Engineer: The target is a bacterial type II toxin-antitoxin mRNA interferase toxin of the RelE/StbE family: MVETPRFRRMFRKHVRRDPALRVRIEQTLHLMSEDAFAPSLATHKLSGDLFGLLACSCGYDCRIISTIEVDDVAQQEVVLLLSIGTHEEVY

The starting binder is a nanobody: QLQLVESGGGLVQAGGSMRLSCAASGSSDVLAEGWHRQAPGKQRELVAAILKGQIRYDDSVKGRFTISRDNTKNTVYLQMNSLKVEDTAVYYCARVDQSPNAALIYWGQGTQVTVSS

This is the structural model for those sequences.
């Protein structure tokens, strides 16, 4: 898995506001590293696969936004971590 | 509400160039943005996209098309070079924003690009 600068910023933001999220997010990232489509992740296409975006669950009010990138050198798929969203961002 | 306005389409001869623009009227947190196209009787297909830190192109346009973003104008461009008749389609800009509840999807109304032989 590869982290983007945005993912790191969002991770720090959410964990600072809710430290209990750290453990849930870290456990989710570990599971994604083994299988991005493990059933407990509830991984699904975001926006009907318009741009290849995926969302998975990191808890009740937590979503990790990712995409699958093909590493041309290694010729293997890599999970690119793009962002984290929570319901606390609701109006 | 965010609106996407495409411009720059029209008629061009094969081998020619054209630049499409997609201006966004509003500010939000962008996850992905880019261009899709739909030729008559075909399915809409991704042409080019910017995904935070990554640019992707469909194989059929690699080396000919360039996607770019001007942050000060909140506008995405598609520079199309070495145009072919098979590039004829309606081109739609699309954008996916992260908002309080999930991802919000925005489409432009589309602009016709016609490449004549």

Where is the site?

Analyst: It spans target strands bearing Thr4, Ile65 to Glu69 and Leu80 to Gly85, a helix bearing Arg6, and loops around Phe51 and Val90. Numbering is sequential along each chain, with no antibody scheme. All structures and binding effects here are computed rather than measured. The starting design, our first baseline, has no reliable pose.

Engineer: Should I expect Ala94 to Lys, in the binder's CDR3, to boost binding?

Analyst: No, expect a decline. Neither version docks convincingly, so contacts cannot explain it.

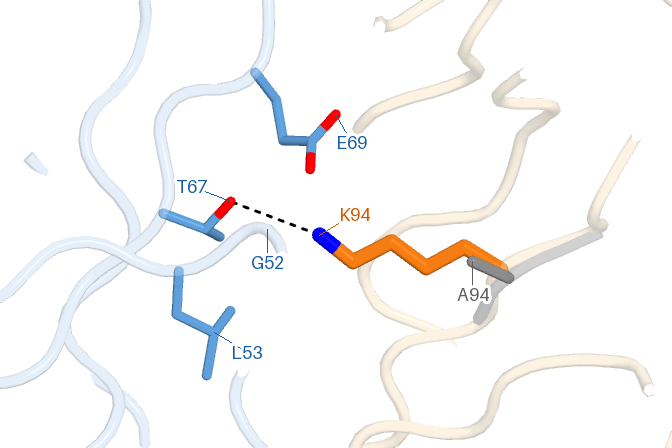
Ala94 to Lys near target Leu53, Thr67 and Glu69, with the old binder laid onto the new pose (old side chain gray, new orange, target blue). Here and below, any dashes link polar atoms that lie close in one sampled model; the text goes by what most predictions agree on, which may be fewer bonds.

Engineer: Does Pro100 to His, in CDR3, leave binding unchanged?

Analyst: Yes, predicted binding is about the same. The pose stays uncertain with or without the rigid proline, and the baseline stands.

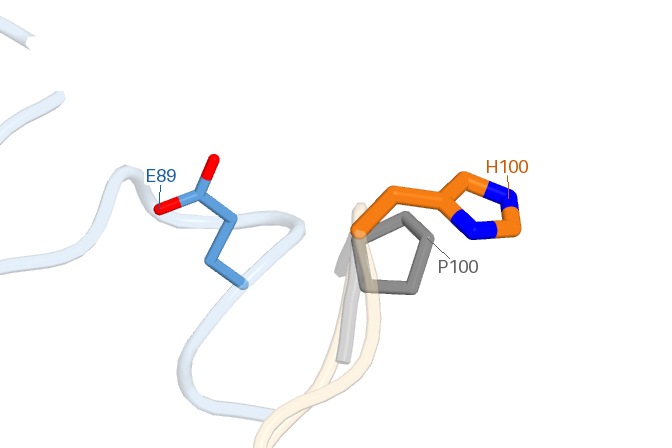
Pro100 to His near target Glu89, with the old binder laid onto the new pose.

Engineer: True or false: Gln98 to Phe, in CDR3, makes a weaker binder.

Analyst: False; predicted binding barely shifts. Trading an amide for an aromatic ring leaves the pose unresolved.

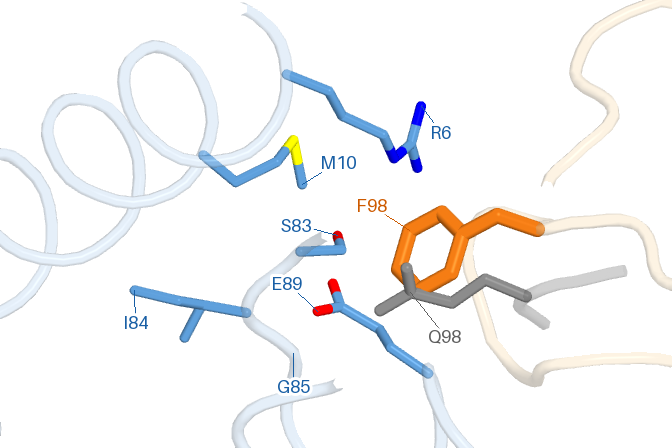
Gln98 to Phe near target Arg6, Met10 and Ile84.

Engineer: For the Gln98 to Tyr variant, which way does binding move?

Analyst: Neither way appreciably, as modelled. A ring with a hydroxyl also fails to settle the pose, so Gln98 stays.

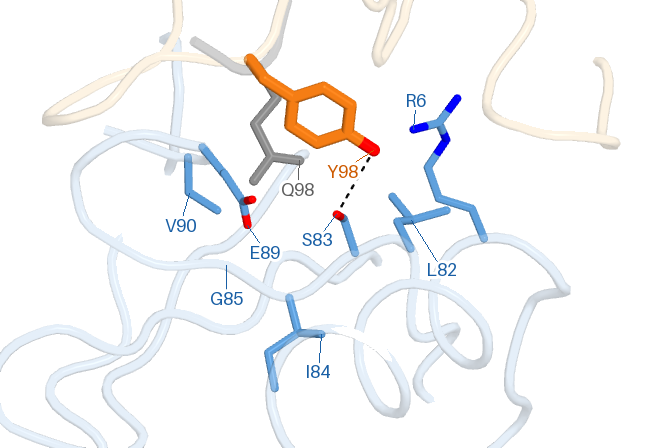
Gln98 to Tyr near target Arg6, Ser83 and Ile84.

Engineer: Should I expect Lys52 to Pro, in CDR2, to boost binding?

Analyst: Yes, a large boost is predicted. A defined pose appears, with Pro52 against target Arg6 and Leu82. Removing a positive charge near that arginine may relieve repulsion, and proline may stiffen the loop. This becomes the baseline.

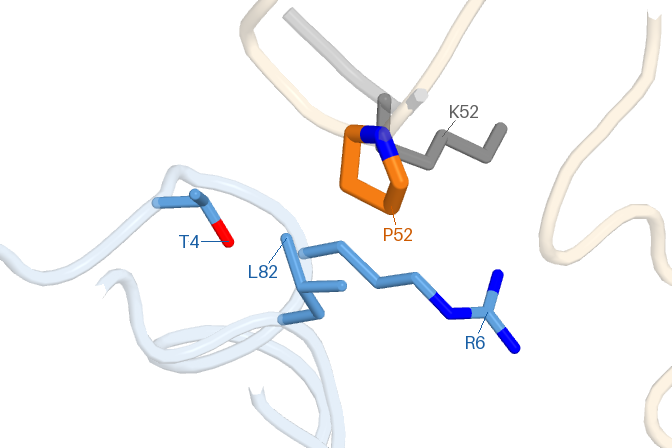
Lys52 to Pro near target Thr4, Arg6 and Leu82.

Engineer: Does Glu33 to Leu, in CDR1, leave binding unchanged?

Analyst: No, predicted binding drops sharply. Glu33 only grazes target Phe51, yet with leucine the pose becomes unreliable. So faint a contact does not explain the loss.

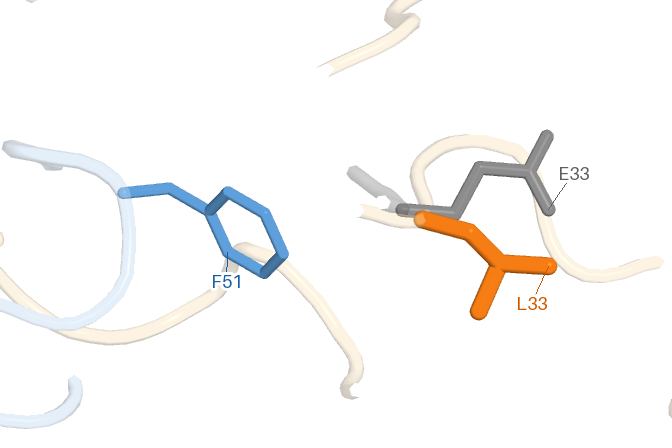
Glu33 to Leu near target Phe51, overlaid on the baseline pose.

Engineer: True or false: Arg56 to Asn, in CDR2, weakens binding.

Analyst: True, as predicted here. Arg56 forms a salt bridge with target Glu69 and a hydrogen bond to the target's Phe51 backbone. The shorter, neutral asparagine only hydrogen-bonds to Glu69. Lost charge and reach probably outweigh new CDR3 contacts with target Val90 and Tyr91.

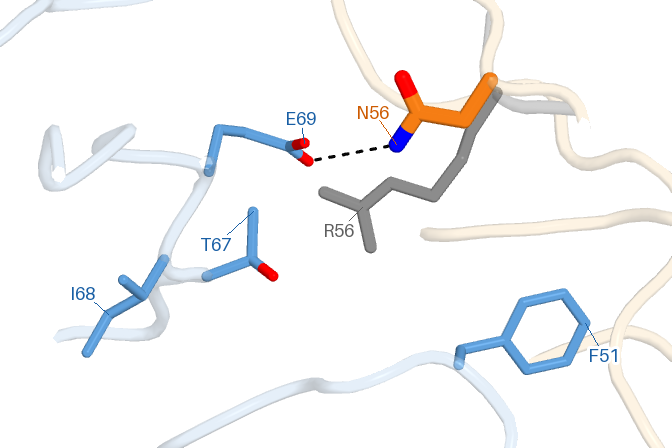
Arg56 to Asn near target Phe51 and Glu69.

Engineer: For Ala32 to Trp, in CDR1, which way does binding move?

Analyst: Steeply downward in the prediction. Ala32 rests against target Phe51, whereas the variant finds no dependable pose. The indole is probably too large for that space.

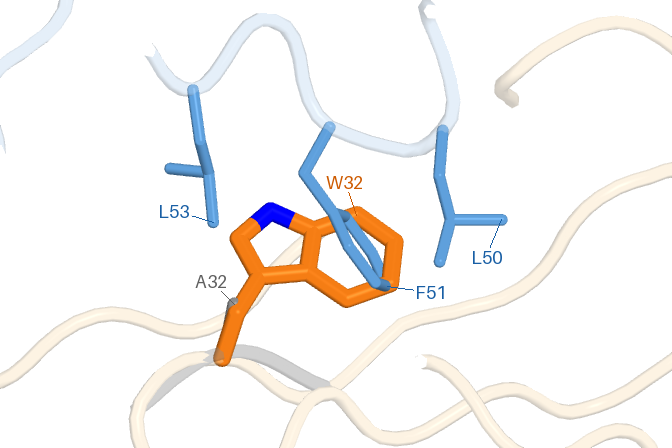
Ala32 to Trp near target Leu50, Phe51 and Leu53, overlaid on the baseline pose.

Engineer: Should I expect Glu33 to Gly to boost binding?

Analyst: No, expect a decline. Both residues merely brush target Phe51. Binder Arg56 gains contact with target Thr67, but binder Leu31 leaves target Leu53, suggesting an indirect effect on CDR1's shape.

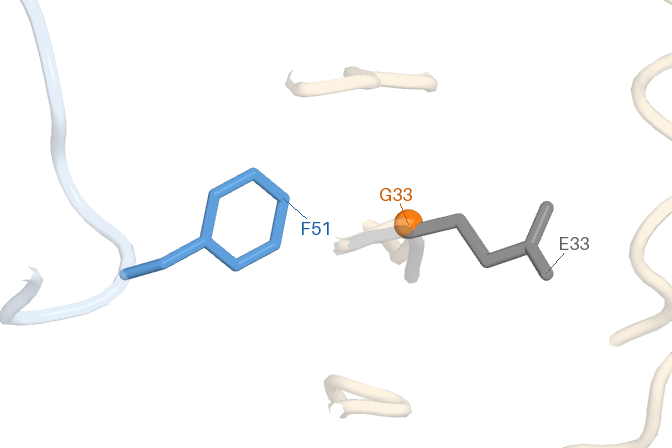
Glu33 to Gly near target Phe51.

Engineer: Does Gly34 to Tyr, in CDR1, leave binding unchanged?

Analyst: No, computed binding falls a long way. Glycine lies just within reach of target Phe51, and tyrosine unsettles the pose, plausibly through crowding.

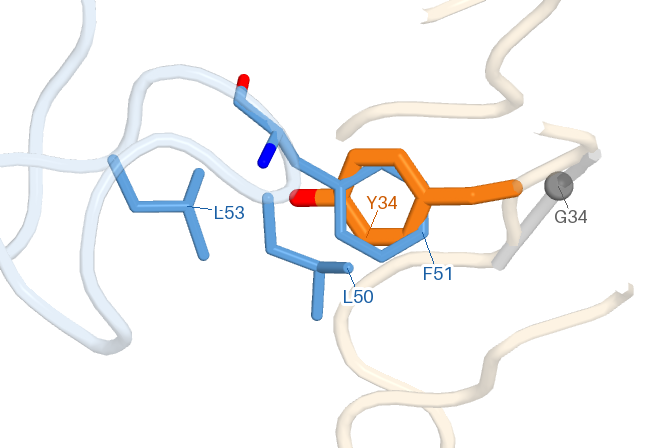
Gly34 to Tyr near target Leu50, Phe51 and Leu53, overlaid on the baseline pose.

Engineer: True or false: Leu31 to Phe, in CDR1, makes a weaker binder.

Analyst: True, it is predicted to be much weaker. The ring keeps leucine's contacts with target Leu53 and Ile65 and adds Arg6, Leu82 and Ser83. Other contacts form elsewhere, but binder Arg56 loses its salt bridge to target Glu69. The bulk may shift the interface, though the contacts hardly explain so large a drop. Touching more residues need not mean fitting better.

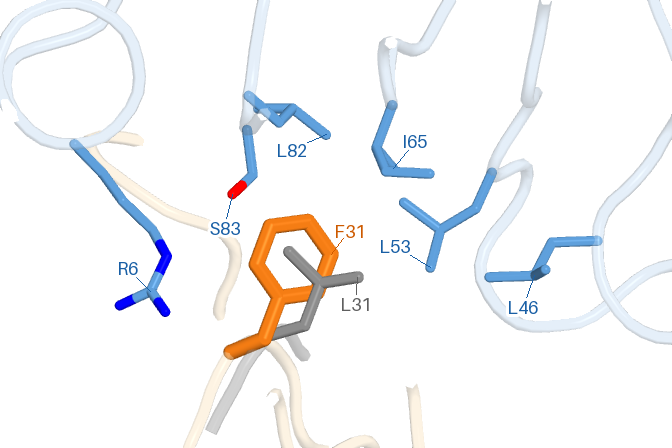
Leu31 to Phe near target Arg6, Leu53, Ile65 and Leu82.

Engineer: For Gln54 to Arg, in CDR2, which way does binding move?

Analyst: Upward: predicted binding improves. Glutamine's hydrogen bond to target Glu69 becomes a salt bridge, and packing against target Leu80 persists. Binder Arg56 gives up its own bridge to Glu69, so position 54 may be better placed to pair with that acid. Arg54 joins Pro52 in the baseline.

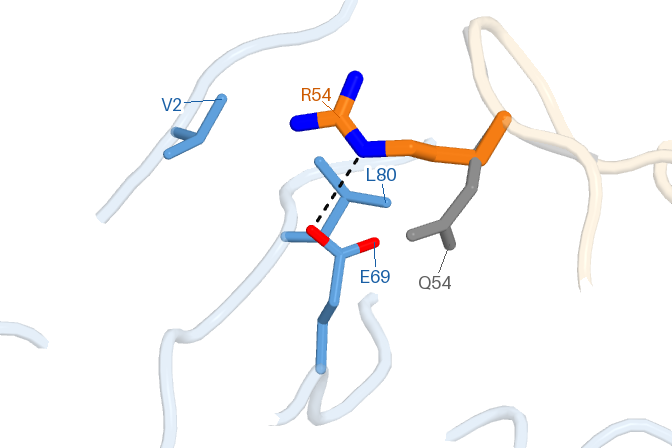
Gln54 to Arg near target Val2, Glu69 and Leu80.

Engineer: Should I expect Gly34 to Lys to boost binding?

Analyst: No, expect a large decline. Glycine's glancing contact with target Phe51 gives way to an uncertain pose. As with tyrosine, there seems to be no room for a big side chain.

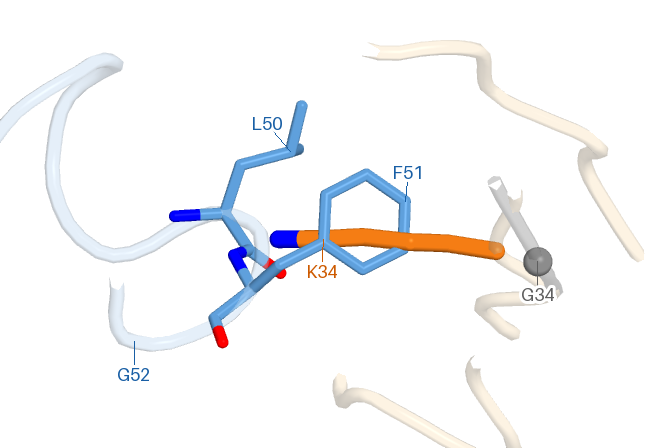
Gly34 to Lys near target Leu50, Phe51 and Gly52, overlaid on the baseline pose.

Engineer: Does Ala103 to Gly, in CDR3, leave binding unchanged?

Analyst: Yes, essentially unchanged in the prediction. Alanine's contact with target Leu46 is exchanged for a backbone hydrogen bond with target Val90. Binder Ala102 gains target Glu89 and Val90, while binder Ile105 loses target Ser47. These shifts appear to cancel, and the change is not kept.

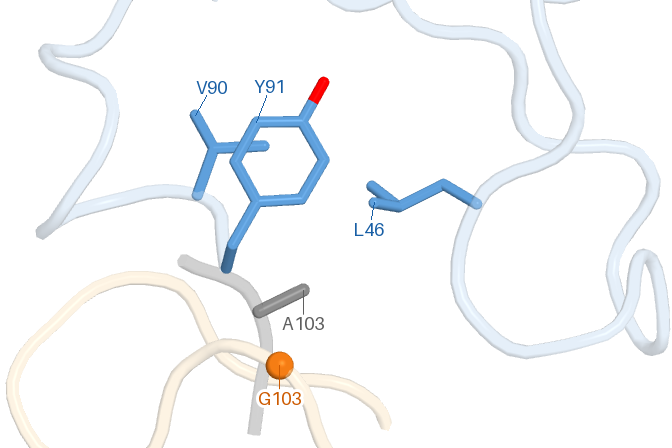
Ala103 to Gly near target Leu46, Val90 and Tyr91.

Engineer: True or false: Pro52 to Leu weakens binding.

Analyst: True, modelled binding weakens. Proline now touches target Thr4, Arg6 and Leu82, whereas leucine misses Thr4. Binder Leu31 also trades target Leu53 for Arg6. Both residues at 52 are uncharged, so proline's compact, rigid ring probably matters in itself.

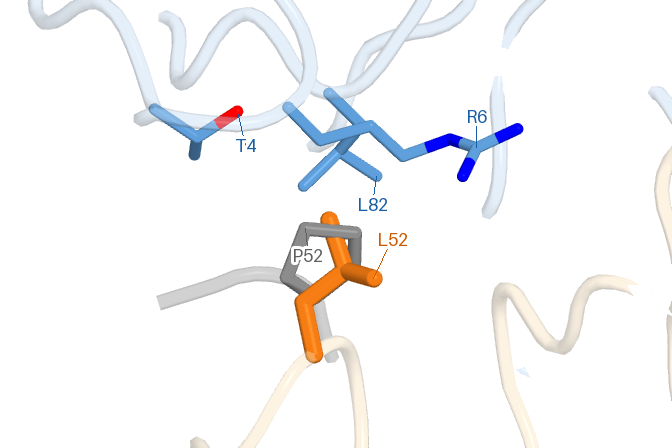
Pro52 to Leu near target Thr4, Arg6 and Leu82.

Engineer: For the Glu33 to Met variant, which way does binding move?

Analyst: Downward: predicted binding deteriorates. Methionine also just skims target Phe51, while binder Pro100 gains target His87 and binder Ile105 loses target Ser47. Leucine, glycine and methionine all trail glutamate, for reasons the contacts leave unclear.

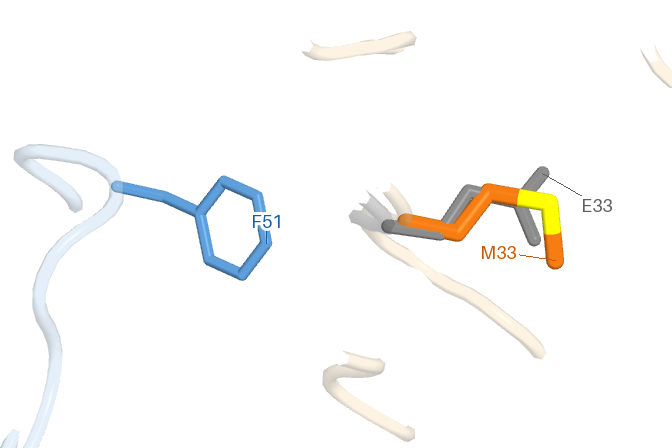
Glu33 to Met near target Phe51.

Engineer: Should I expect Arg56 to His to boost binding?

Analyst: No, expect a steep decline. In this baseline Arg56 hydrogen-bonds to target Thr67 and the Ile68 backbone, while histidine makes no lasting contact. Like asparagine, it presumably lacks arginine's reach and steady charge.

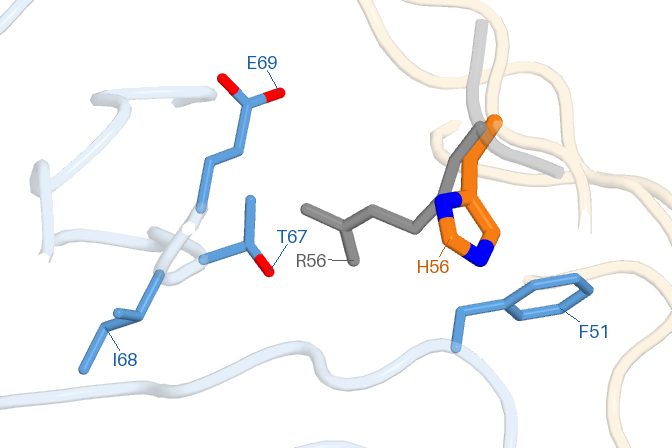
Arg56 to His near target Thr67, Ile68 and Glu69.

Engineer: Does Ala103 to Phe leave binding unchanged?

Analyst: No, predicted binding goes up. Where alanine touches target Leu46, phenylalanine lies against target Ile65 and Gly85, with backbone hydrogen bonds to Glu88 and Val90. The ring may fill a nonpolar hollow and hold CDR3 alongside that target loop. Binder Leu31 moves from target Leu53 to Arg6, and binder His36 switches its hydrogen bonding from the target backbone at Leu50 to Asp49 and Phe51. Phe103 enters the baseline.

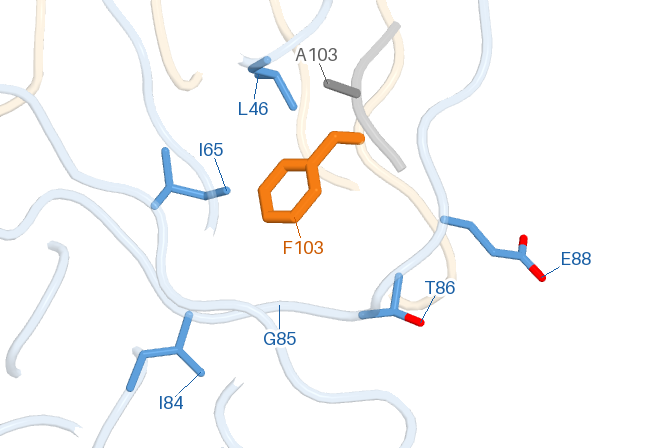
Ala103 to Phe near target Leu46, Ile65, Gly85 and Glu88.

Engineer: True or false: Phe103 to Ile makes a weaker binder.

Analyst: True, it is expected to be weaker. Isoleucine touches target Gly85 and Glu88 but misses Ile65, and its backbone bonds move to target His87 and Glu89. Neighboring binder residues change partners too, and binder Leu31 loses target Ile65. The smaller, branched side chain seems to let the backbone pairing slip. Phe103 stays.

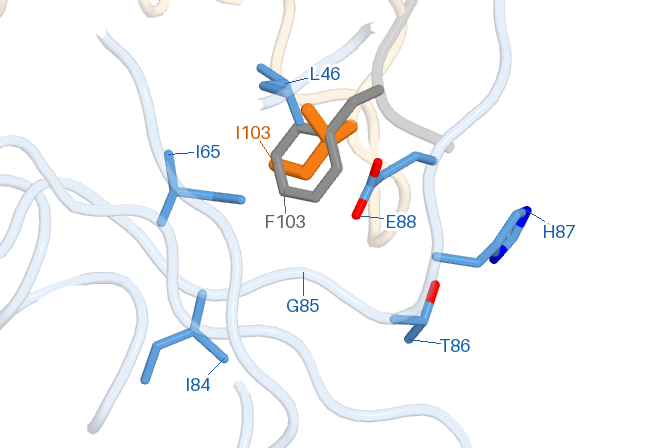
Phe103 to Ile near target Ile65, Gly85, His87 and Glu88.

Engineer: Which design is best overall?

Analyst: The one combining Lys52 to Pro, Gln54 to Arg and Ala103 to Phe. It has a confidently modelled interface and is predicted to bind far better than the start: QLQLVESGGGLVQAGGSMRLSCAASGSSDVLAEGWHRQAPGKQRELVAAILPGRIRYDDSVKGRFTISRDNTKNTVYLQMNSLKVEDTAVYYCARVDQSPNAFLIYWGQGTQVTVSS

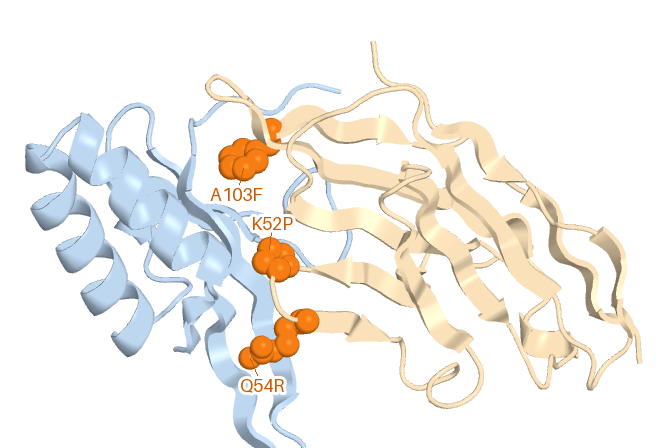
The final complex, with the target pale blue, the binder pale orange and the changed side chains as orange spheres.

Engineer: What does this target want from a binder?

Analyst: In CDR2, the predictions favor proline at 52 against target Thr4, Arg6 and Leu82, arginine at 54 for target Glu69, and arginine at 56 to reach target Thr67 and nearby backbone. In CDR3, they favor an aromatic ring at 103 over target Ile65 and Gly85, with backbone pairing along target Glu88 and Val90. Target Leu50 and Phe51 sit against a largely nonpolar binder surface that includes Ala32, His36, Ala94, Val96 and Trp107.

They also favor keeping binder positions 32 and 34 small and retaining Leu31 and Glu33. They disfavor lysine at 52 or 94, shorter side chains at 56, phenylalanine at 31, and added bulk beside target Phe51.